Engineer: The target is TadA from Microvirgula, the tRNA(Arg) A34 adenosine deaminase. Its sequence is: MSTTQPTPSDLDLLRRTVDLSHIAVSRGNKPYAALLADPRGRVVAEAHNTESTSGDPTAHAEINLIRLLKQLDSLPRKALTLYTNCQPNALCVAAILCSGISRVLYAYPHPSTDTGYSQDETIDSTRIIGPLLSVPPTPH

The starting design is an 80-residue minibinder: MSKKKTKKEKRLEEMRAEKKAFEKVLEEAEEEGLEDGEILKVEKFGGITFIGFKNAPDMKLIKKGFDEYEKKIIEEEDEE

Predicted starting complex, target first:
């Protein structure tokens, strides 16, 4: 089975990230959340945006989630799937690249307006991060 | 001369701009004939496969999150 085909479990886990994003809001933060699951669909970690409550502009859901990986050292990272309600921005893509996670699903695309960089265009992370990390874009 | 924007007002502006940008992206996908639950794109980068939906199930829940956040900011007490 192709790892690019979403399963019913994938859709359920994406829905869970949307639910978690509402929890982020109830705690006074932006509506962003993420979770990690193993190949059987078992959730092994969850996180949400804490920029407003921590005062840390890098406290994105994906960053907070990746910081938990040390507590998960017994799990092979390349077998984990990261689920998030919103497409990761360039900062979060860089963090995911460092993490060893190989599969990412998002429920809706990143907006063309960003809160920490240019607002006029969708930023393609492969064009920003790829040259800096010497990682080529996926060919077509 | 208008007052400088408060921390609360800046947060509201950022949230509203972000909400508008999401609405625009979703409208553009809808104009291209994509429905909720459909894959918008698959990207491979740095050994990672990214699979993105136009709007995974429960689109109203996603928009509800932004509306609730806006309401929560408005309801906060002003701080200097």
């Amino acid at each position: 089975m192709s790892t690019t085909q979403p399963t019913p479990s994938d859709l359920d886990l994406l829905r869970r990230t949307v639910d978690l994003s509402h929890i982020a809001v109830s705690r006074g933060n932006k509506p962003y959340a993420a979770l990690l699951a193993d190949p059987r669909g078992r959730v092994v970690a969850e996180a949400h945006n804490t920029e407003s409550t921590s005062g840390d502009p890098t406290a994105h859901a994906e960053i907070n989630l990746i910081r938990l990986l040390k507590q998960l050292d017994s799990l092979p990272r390349k077998a984990l799937t990261l689920y998030t309600n919103c497409q990761p921005n360039a900062l979060c893509v860089a963090a995911i690249l460092c993490s060893g996670i190989s599969r990412v699903l998002y429920a809706y695309p990143h907006p063309s307006t960003d809160t920490g960089y240019s607002q006029d265009e969708t930023i393609d992370s492969t064009r920003i991060i790829g040259p800096l990390l010497s990682v080529p874009p996926t060919p077509h | 001369m208008s007052k400088k924007k408060t921390k609360k007002e800046k947060r509201l502006e950022e949230m509203r701009a972000e909400k508008k940008a999401f609405e625009k992206v979703l409208e553009e996908a809808e104009e291209e004939g994509l429905e909720d639950g459909e894959i918008l794109k698959v990207e491979k980068f740095g050994g990672i496969t990214f699979i993105g939906f136009k709007n995974a199930p429960d689109m109203k829940l996603i928009k509800k999150g932004f509306d609730e956040y806006e309401k929560k900011i408005i309801e906060e007490e002003d701080e200097e």

Where does it sit?

Analyst: A binder strand pairs with a target strand, while the binder's helices lie against neighbouring loops and helices. All structures and binding outcomes here are computed predictions, not measurements. Each candidate is compared with the parent, the best design so far.

Engineer: Is the candidate with L to S at position 40 and F to R at position 45 a stronger or weaker binder than the parent?

Analyst: Neither, it is predicted to be about on par, so the parent stays. Position 40 lets go of target P109, and position 45 gives up packing around target V93 and I129. Those contacts appear dispensable here.

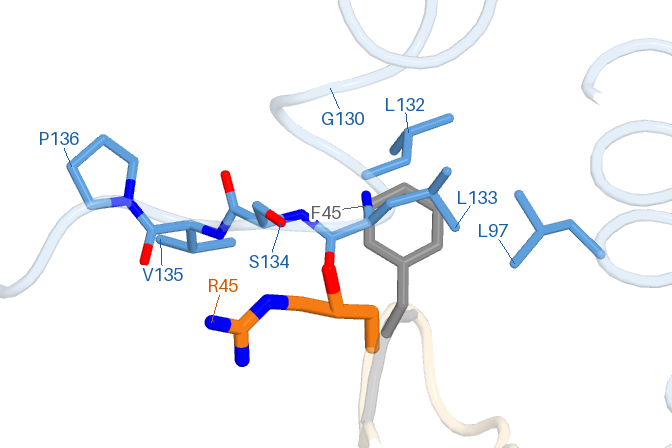
F to R at position 45 near target L97 and L133, with the old side chain gray, the new one orange and target residues blue. Only one of the repeated predictions is pictured each time, with dashes for its possible hydrogen bonds; the text goes by what most predictions agree on, which may be fewer bonds.

Engineer: Are K to I at position 41, I to S at 51, G to A at 52 and I to F at 62 likely to strengthen binding?

Analyst: No, the prediction is neutral. Binder I41 and A52 gain packing on target P109 and Y106, and position 62 trades target V18 for N85. Binder S51 loses side-chain packing but keeps the backbone strand pairing. Gains and losses may cancel.

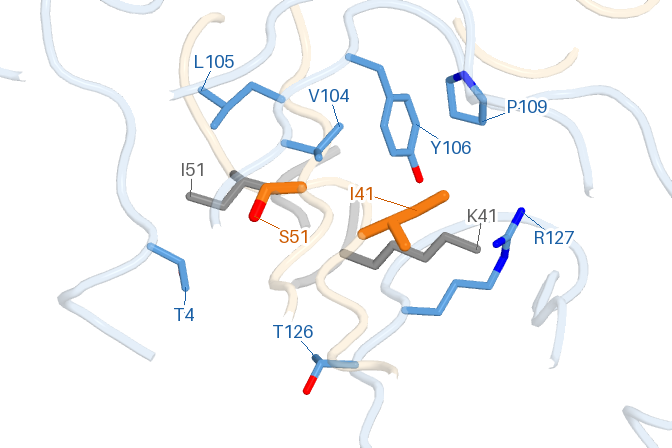
I to S at position 51 and K to I at 41, near target T4, L105 and P109.

Engineer: How do K to V at position 54 and Y to P at 69 alter the way the binder recognises the target?

Analyst: Predicted recognition worsens. Binder K54 only grazes the target, but Y69 lies along the target's N29 to P31 loop and hydrogen-bonds to its S52. Proline keeps only target V25 and may also distort the binder's second helix.

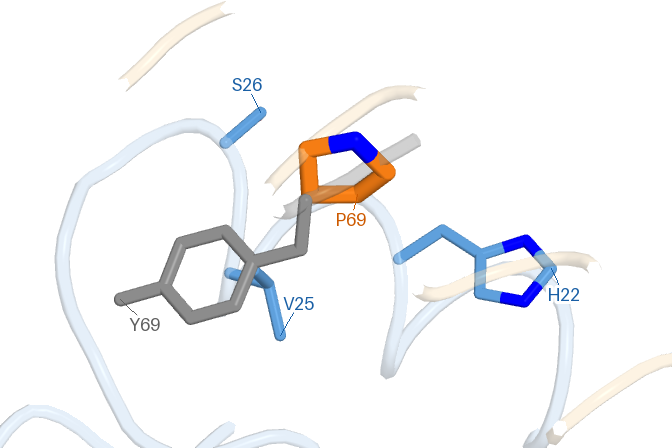
Y to P at position 69 near target H22, V25 and S26, with the old binder laid onto the new pose.

Engineer: Do L to E at position 40 and K to P at 72 do anything to binding at all?

Analyst: Yes, they are predicted to weaken it. In the parent, L40 touches target P109, and K72 touches target V25 and S26. The candidate cannot be placed reliably, so helix disruption by proline is only a guess.

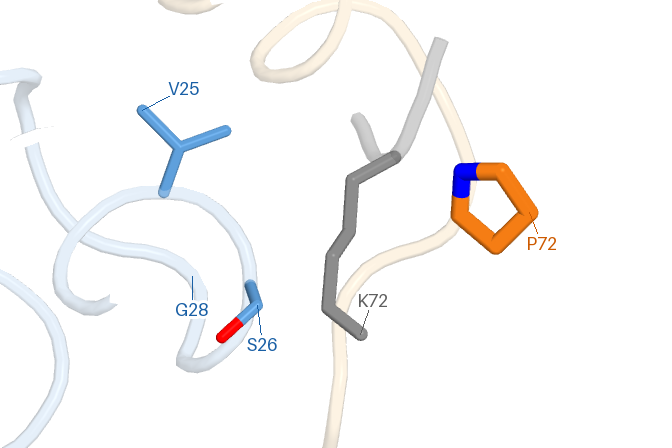
K to P at position 72, with target V25, S26 and G28.

Engineer: Does the candidate with F to S at position 45 and N to S at 55 retain, exceed or fall short of the parent's binding?

Analyst: It is expected to retain it. Serine surrenders the ring's packing around target V93, again suggesting that this patch is optional. Binder N55 has little contact to lose.

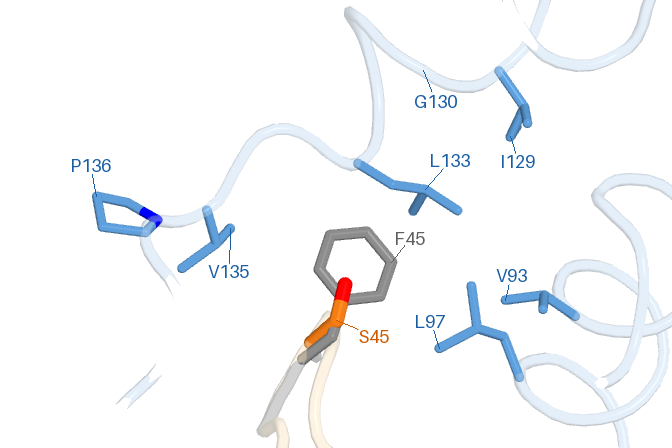
F to S at position 45 near target V93, L97 and L133.

Engineer: Do F to L at position 53 and L to E at 61 make a stronger or weaker binder?

Analyst: Stronger, by prediction, and this becomes the parent. The contacts don't readily explain it. Binder L53 keeps target L14 but loses P6, L11 and A107, while binder E61 loses target V18. Binder P57 does pick up target L11.

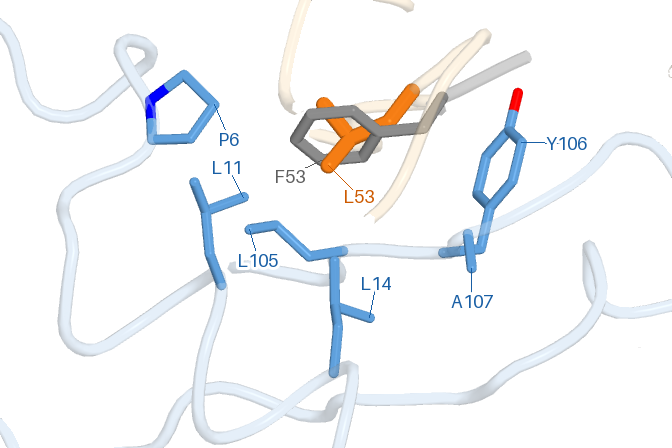
F to L at position 53 near target P6, L11 and L14.

Engineer: Are I to F at position 48 and I to H at 51 likely to strengthen binding?

Analyst: No, predicted binding is far weaker. Binder F48 shifts from target I96 toward G100 and I101, and binder H51 adds a hydrogen bond to target T4's backbone. Strand pairing persists, but these rings may fit the seam less well than isoleucine, which favors strands.

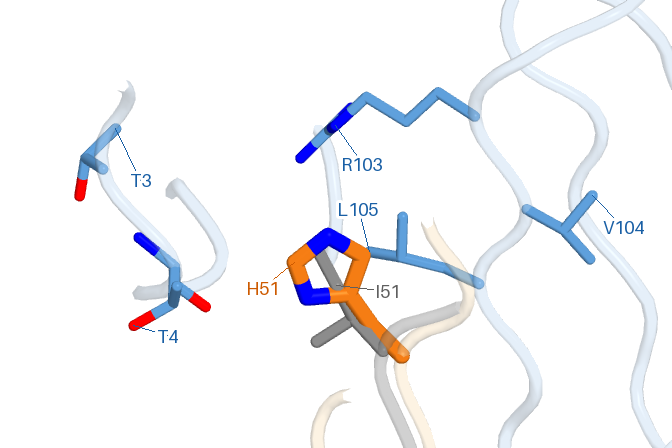
I to H at position 51 near target T4, V104 and L105.

Engineer: How is recognition altered by R to Y at position 11, V to F at 25, F to L at 50 and Y to F at 69?

Analyst: Modelled recognition worsens. Binder F69 lacks the hydroxyl that bonds to target S52, although binder Y11 now bonds there. Position 50 trades target V93 for P88, and position 25 keeps its partners. The hydroxyl is a suspect, but is not isolated.

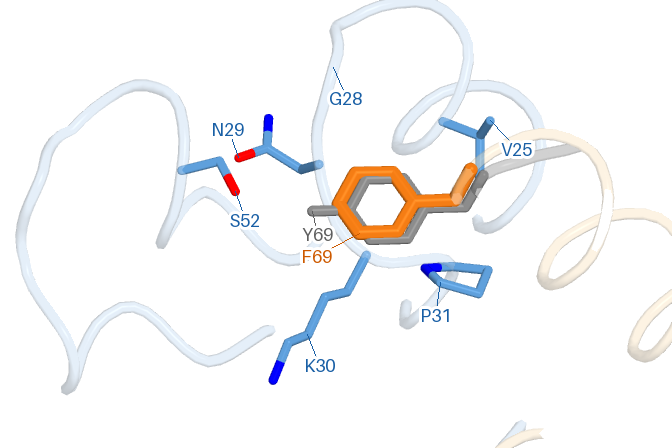
Y to F at position 69 near target K30, P31 and S52.

Engineer: Do E to D at position 14 and F to I at 45 affect binding at all?

Analyst: Not really, they are computed to be neutral. The shorter aspartate loses a salt bridge to target K30, and isoleucine reaches only target V93 and L97. Neither loss seems costly.

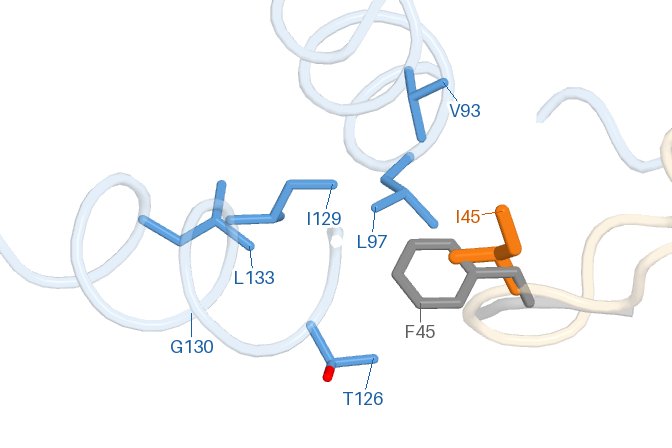
F to I at position 45 near target V93, L97 and I129.

Engineer: With G to L at position 65 and Y to F at 69, does binding match, exceed or fall short of the parent's?

Analyst: It is predicted to fall short. Leucine adds packing on target S21, H22, V25 and P31, yet position 69 loses target P31 and the S52 bond. Salt bridges to target K30 and R15 also go. The missing hydroxyl or crowding by leucine could be responsible.

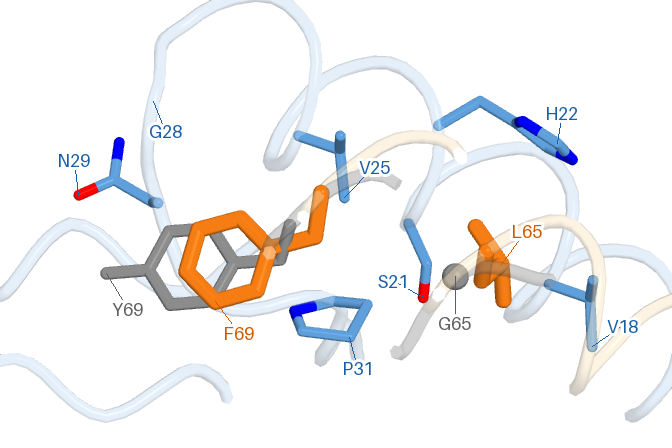
Y to F at position 69 and G to L at 65, near target H22, V25 and P31.

Engineer: Is the candidate with K to R at position 24 and F to L at 45 stronger or weaker?

Analyst: Weaker, as modelled. Position 24 makes little contact either way, and leucine loses target V93, T126 and G130. Larger losses at position 45 are tolerated in other candidates, so the cause is unclear.

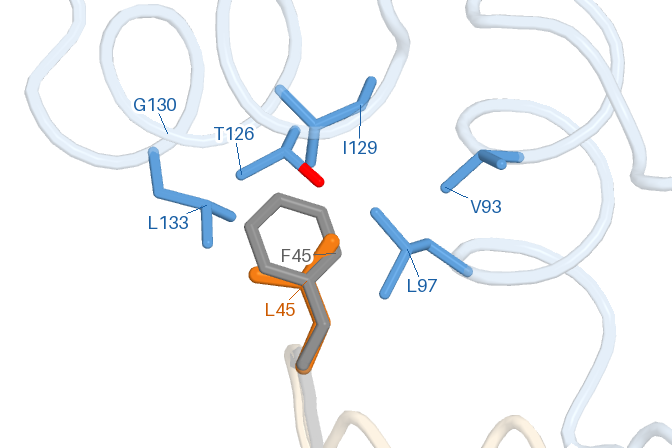
F to L at position 45 near target L97, I129 and L133.

Engineer: Are M to F at position 15, V to F at 25, L to F at 53 and D to I at 58 likely to strengthen binding?

Analyst: Yes, that is the prediction, and all four carry forward. Restored binder F53 regains target P6 and L11, a nonpolar patch suited to a ring. Binder I58 rests against target R15 without the former salt bridge. Binder F15 keeps target P31 but loses K30, and position 25 keeps its partners. No single substitution can take the credit.

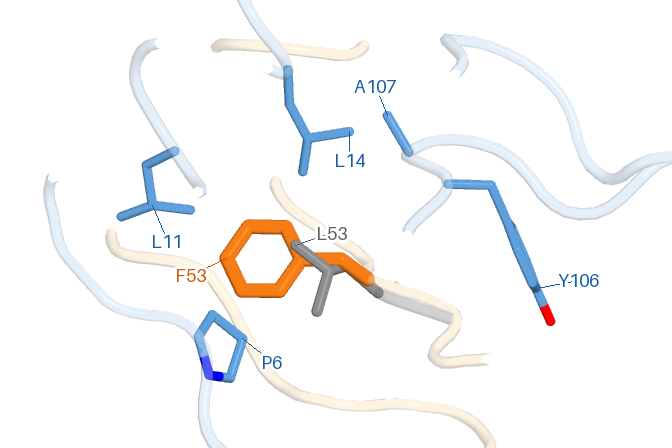
L to F at position 53 near target P6, L11 and L14.

Engineer: How do F to M at position 15, F to Y at 25, T to L at 49 and I to V at 62 alter recognition?

Analyst: It is predicted to worsen. Binder M15 still meets target P31, and binder L49 gains target T4. However, position 25 loses target Y108 and the shorter valine loses target N85, which may outweigh that gain.

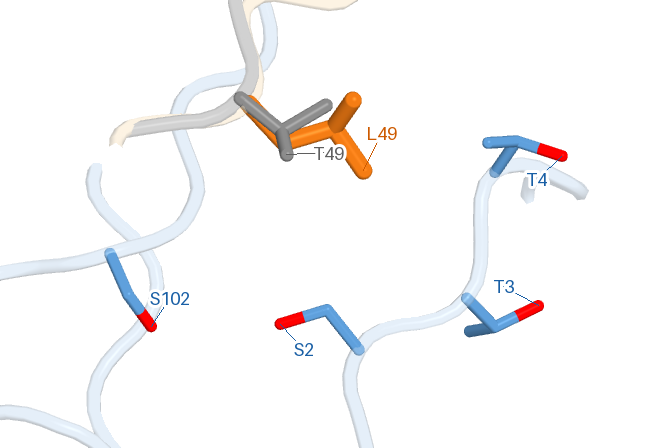
T to L at position 49 near target T4 and S102.

Engineer: Do F to I at position 15 and T to H at 49 do anything to binding?

Analyst: Not really, expected binding is about the same. Isoleucine loses target P31, while histidine keeps the bonds to target S102 and V104. Those run through the backbone, which may explain the tolerance.

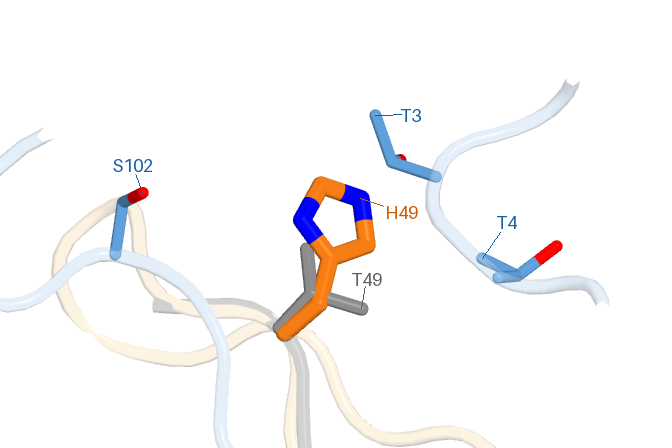
T to H at position 49 near target T3, T4 and S102.

Engineer: Does the candidate with F to I at position 50 and I to Q at 62 retain, exceed or fall short of the parent's binding?

Analyst: It exceeds it in the prediction and becomes the parent. Glutamine keeps contact with target V18 and adds hydrogen bonds to target S21, N85, Y108 and the P31 backbone. Its amide plausibly satisfies polar groups that isoleucine cannot. Meanwhile, position 50 trades target V93 for Y106.

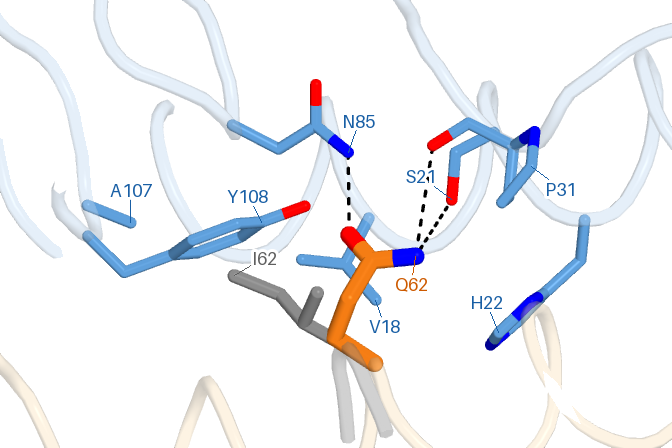
I to Q at position 62 near target S21, P31, N85 and Y108.

Engineer: Do I to F at position 50 and F to L at 53 give a stronger or weaker binder?

Analyst: Neither, it is modelled as about level, and the parent stays. Position 50 returns from target Y106 to V93, while leucine loses target L11, L105 and the backbone bond to Y108. Since undoing position 50 shows no clear cost here, binder Q62 may underlie the preceding gain.

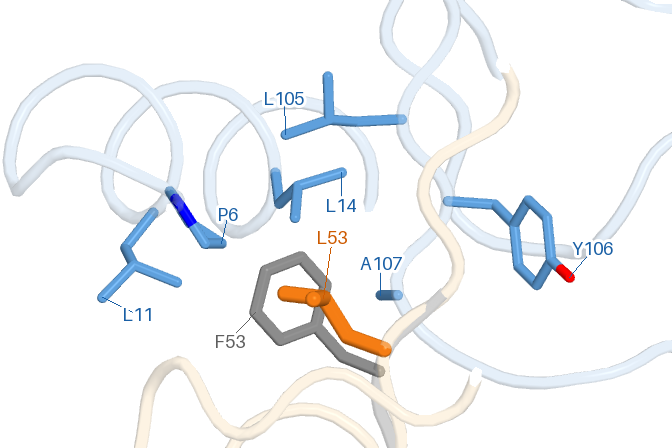
F to L at position 53 near target P6, L14 and A107.

Engineer: Are F to Y at position 53 and I to Q at 58 likely to strengthen binding?

Analyst: No, they are predicted to weaken it greatly. Tyrosine bonds to target T4's backbone but loses target L11, A107 and the Y108 backbone bond. Glutamine trades target A107 for V18. Added polarity may suit this largely nonpolar patch poorly.

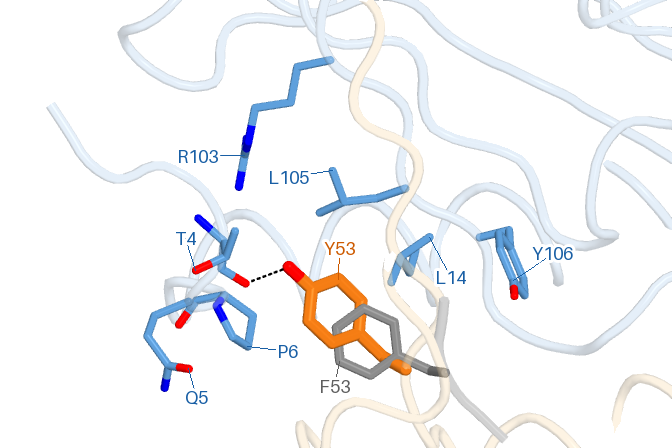
F to Y at position 53 near target T4, P6 and L14.

Engineer: Which design is best overall?

Analyst: The candidate that introduces I50 and Q62, which is predicted to bind far better than the start. It also carries F15, F25, I58 and E61, with F53 restored: MSKKKTKKEKRLEEFRAEKKAFEKFLEEAEEEGLEDGEILKVEKFGGITIIGFKNAPIMKEQKKGFDEYEKKIIEEEDEE

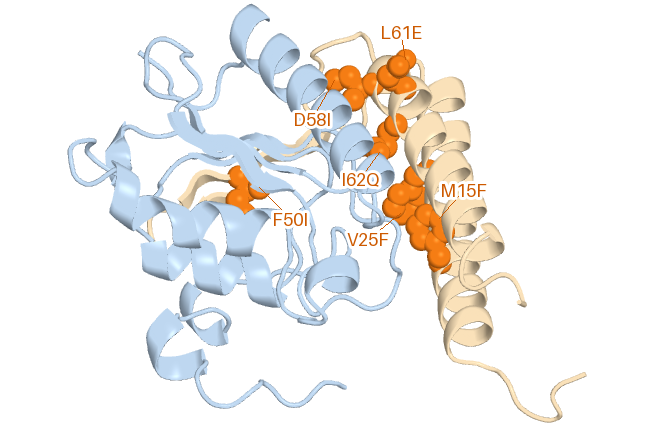
The final complex, with the target pale blue, the binder pale orange and side chains that differ from the start as orange spheres.

Engineer: What does this target want from a binder?

Analyst: The predictions favor a strand whose positions 49, 51 and 53 pair with the target's backbone between S102 and Y108. They favor isoleucine at binder positions 48 and 51, though serine is tolerated at 51, and phenylalanine or leucine at 53. On the binder's second helix, they favor glutamine at 62 for the polar groups around target N85, and tyrosine at 69 to reach target S52. Binder position 45 is fairly permissive.

They disfavor proline in that helix, phenylalanine at 69, and the binder pairs F48 with H51 and Y53 with Q58. Every candidate combines substitutions, so these preferences remain inferences.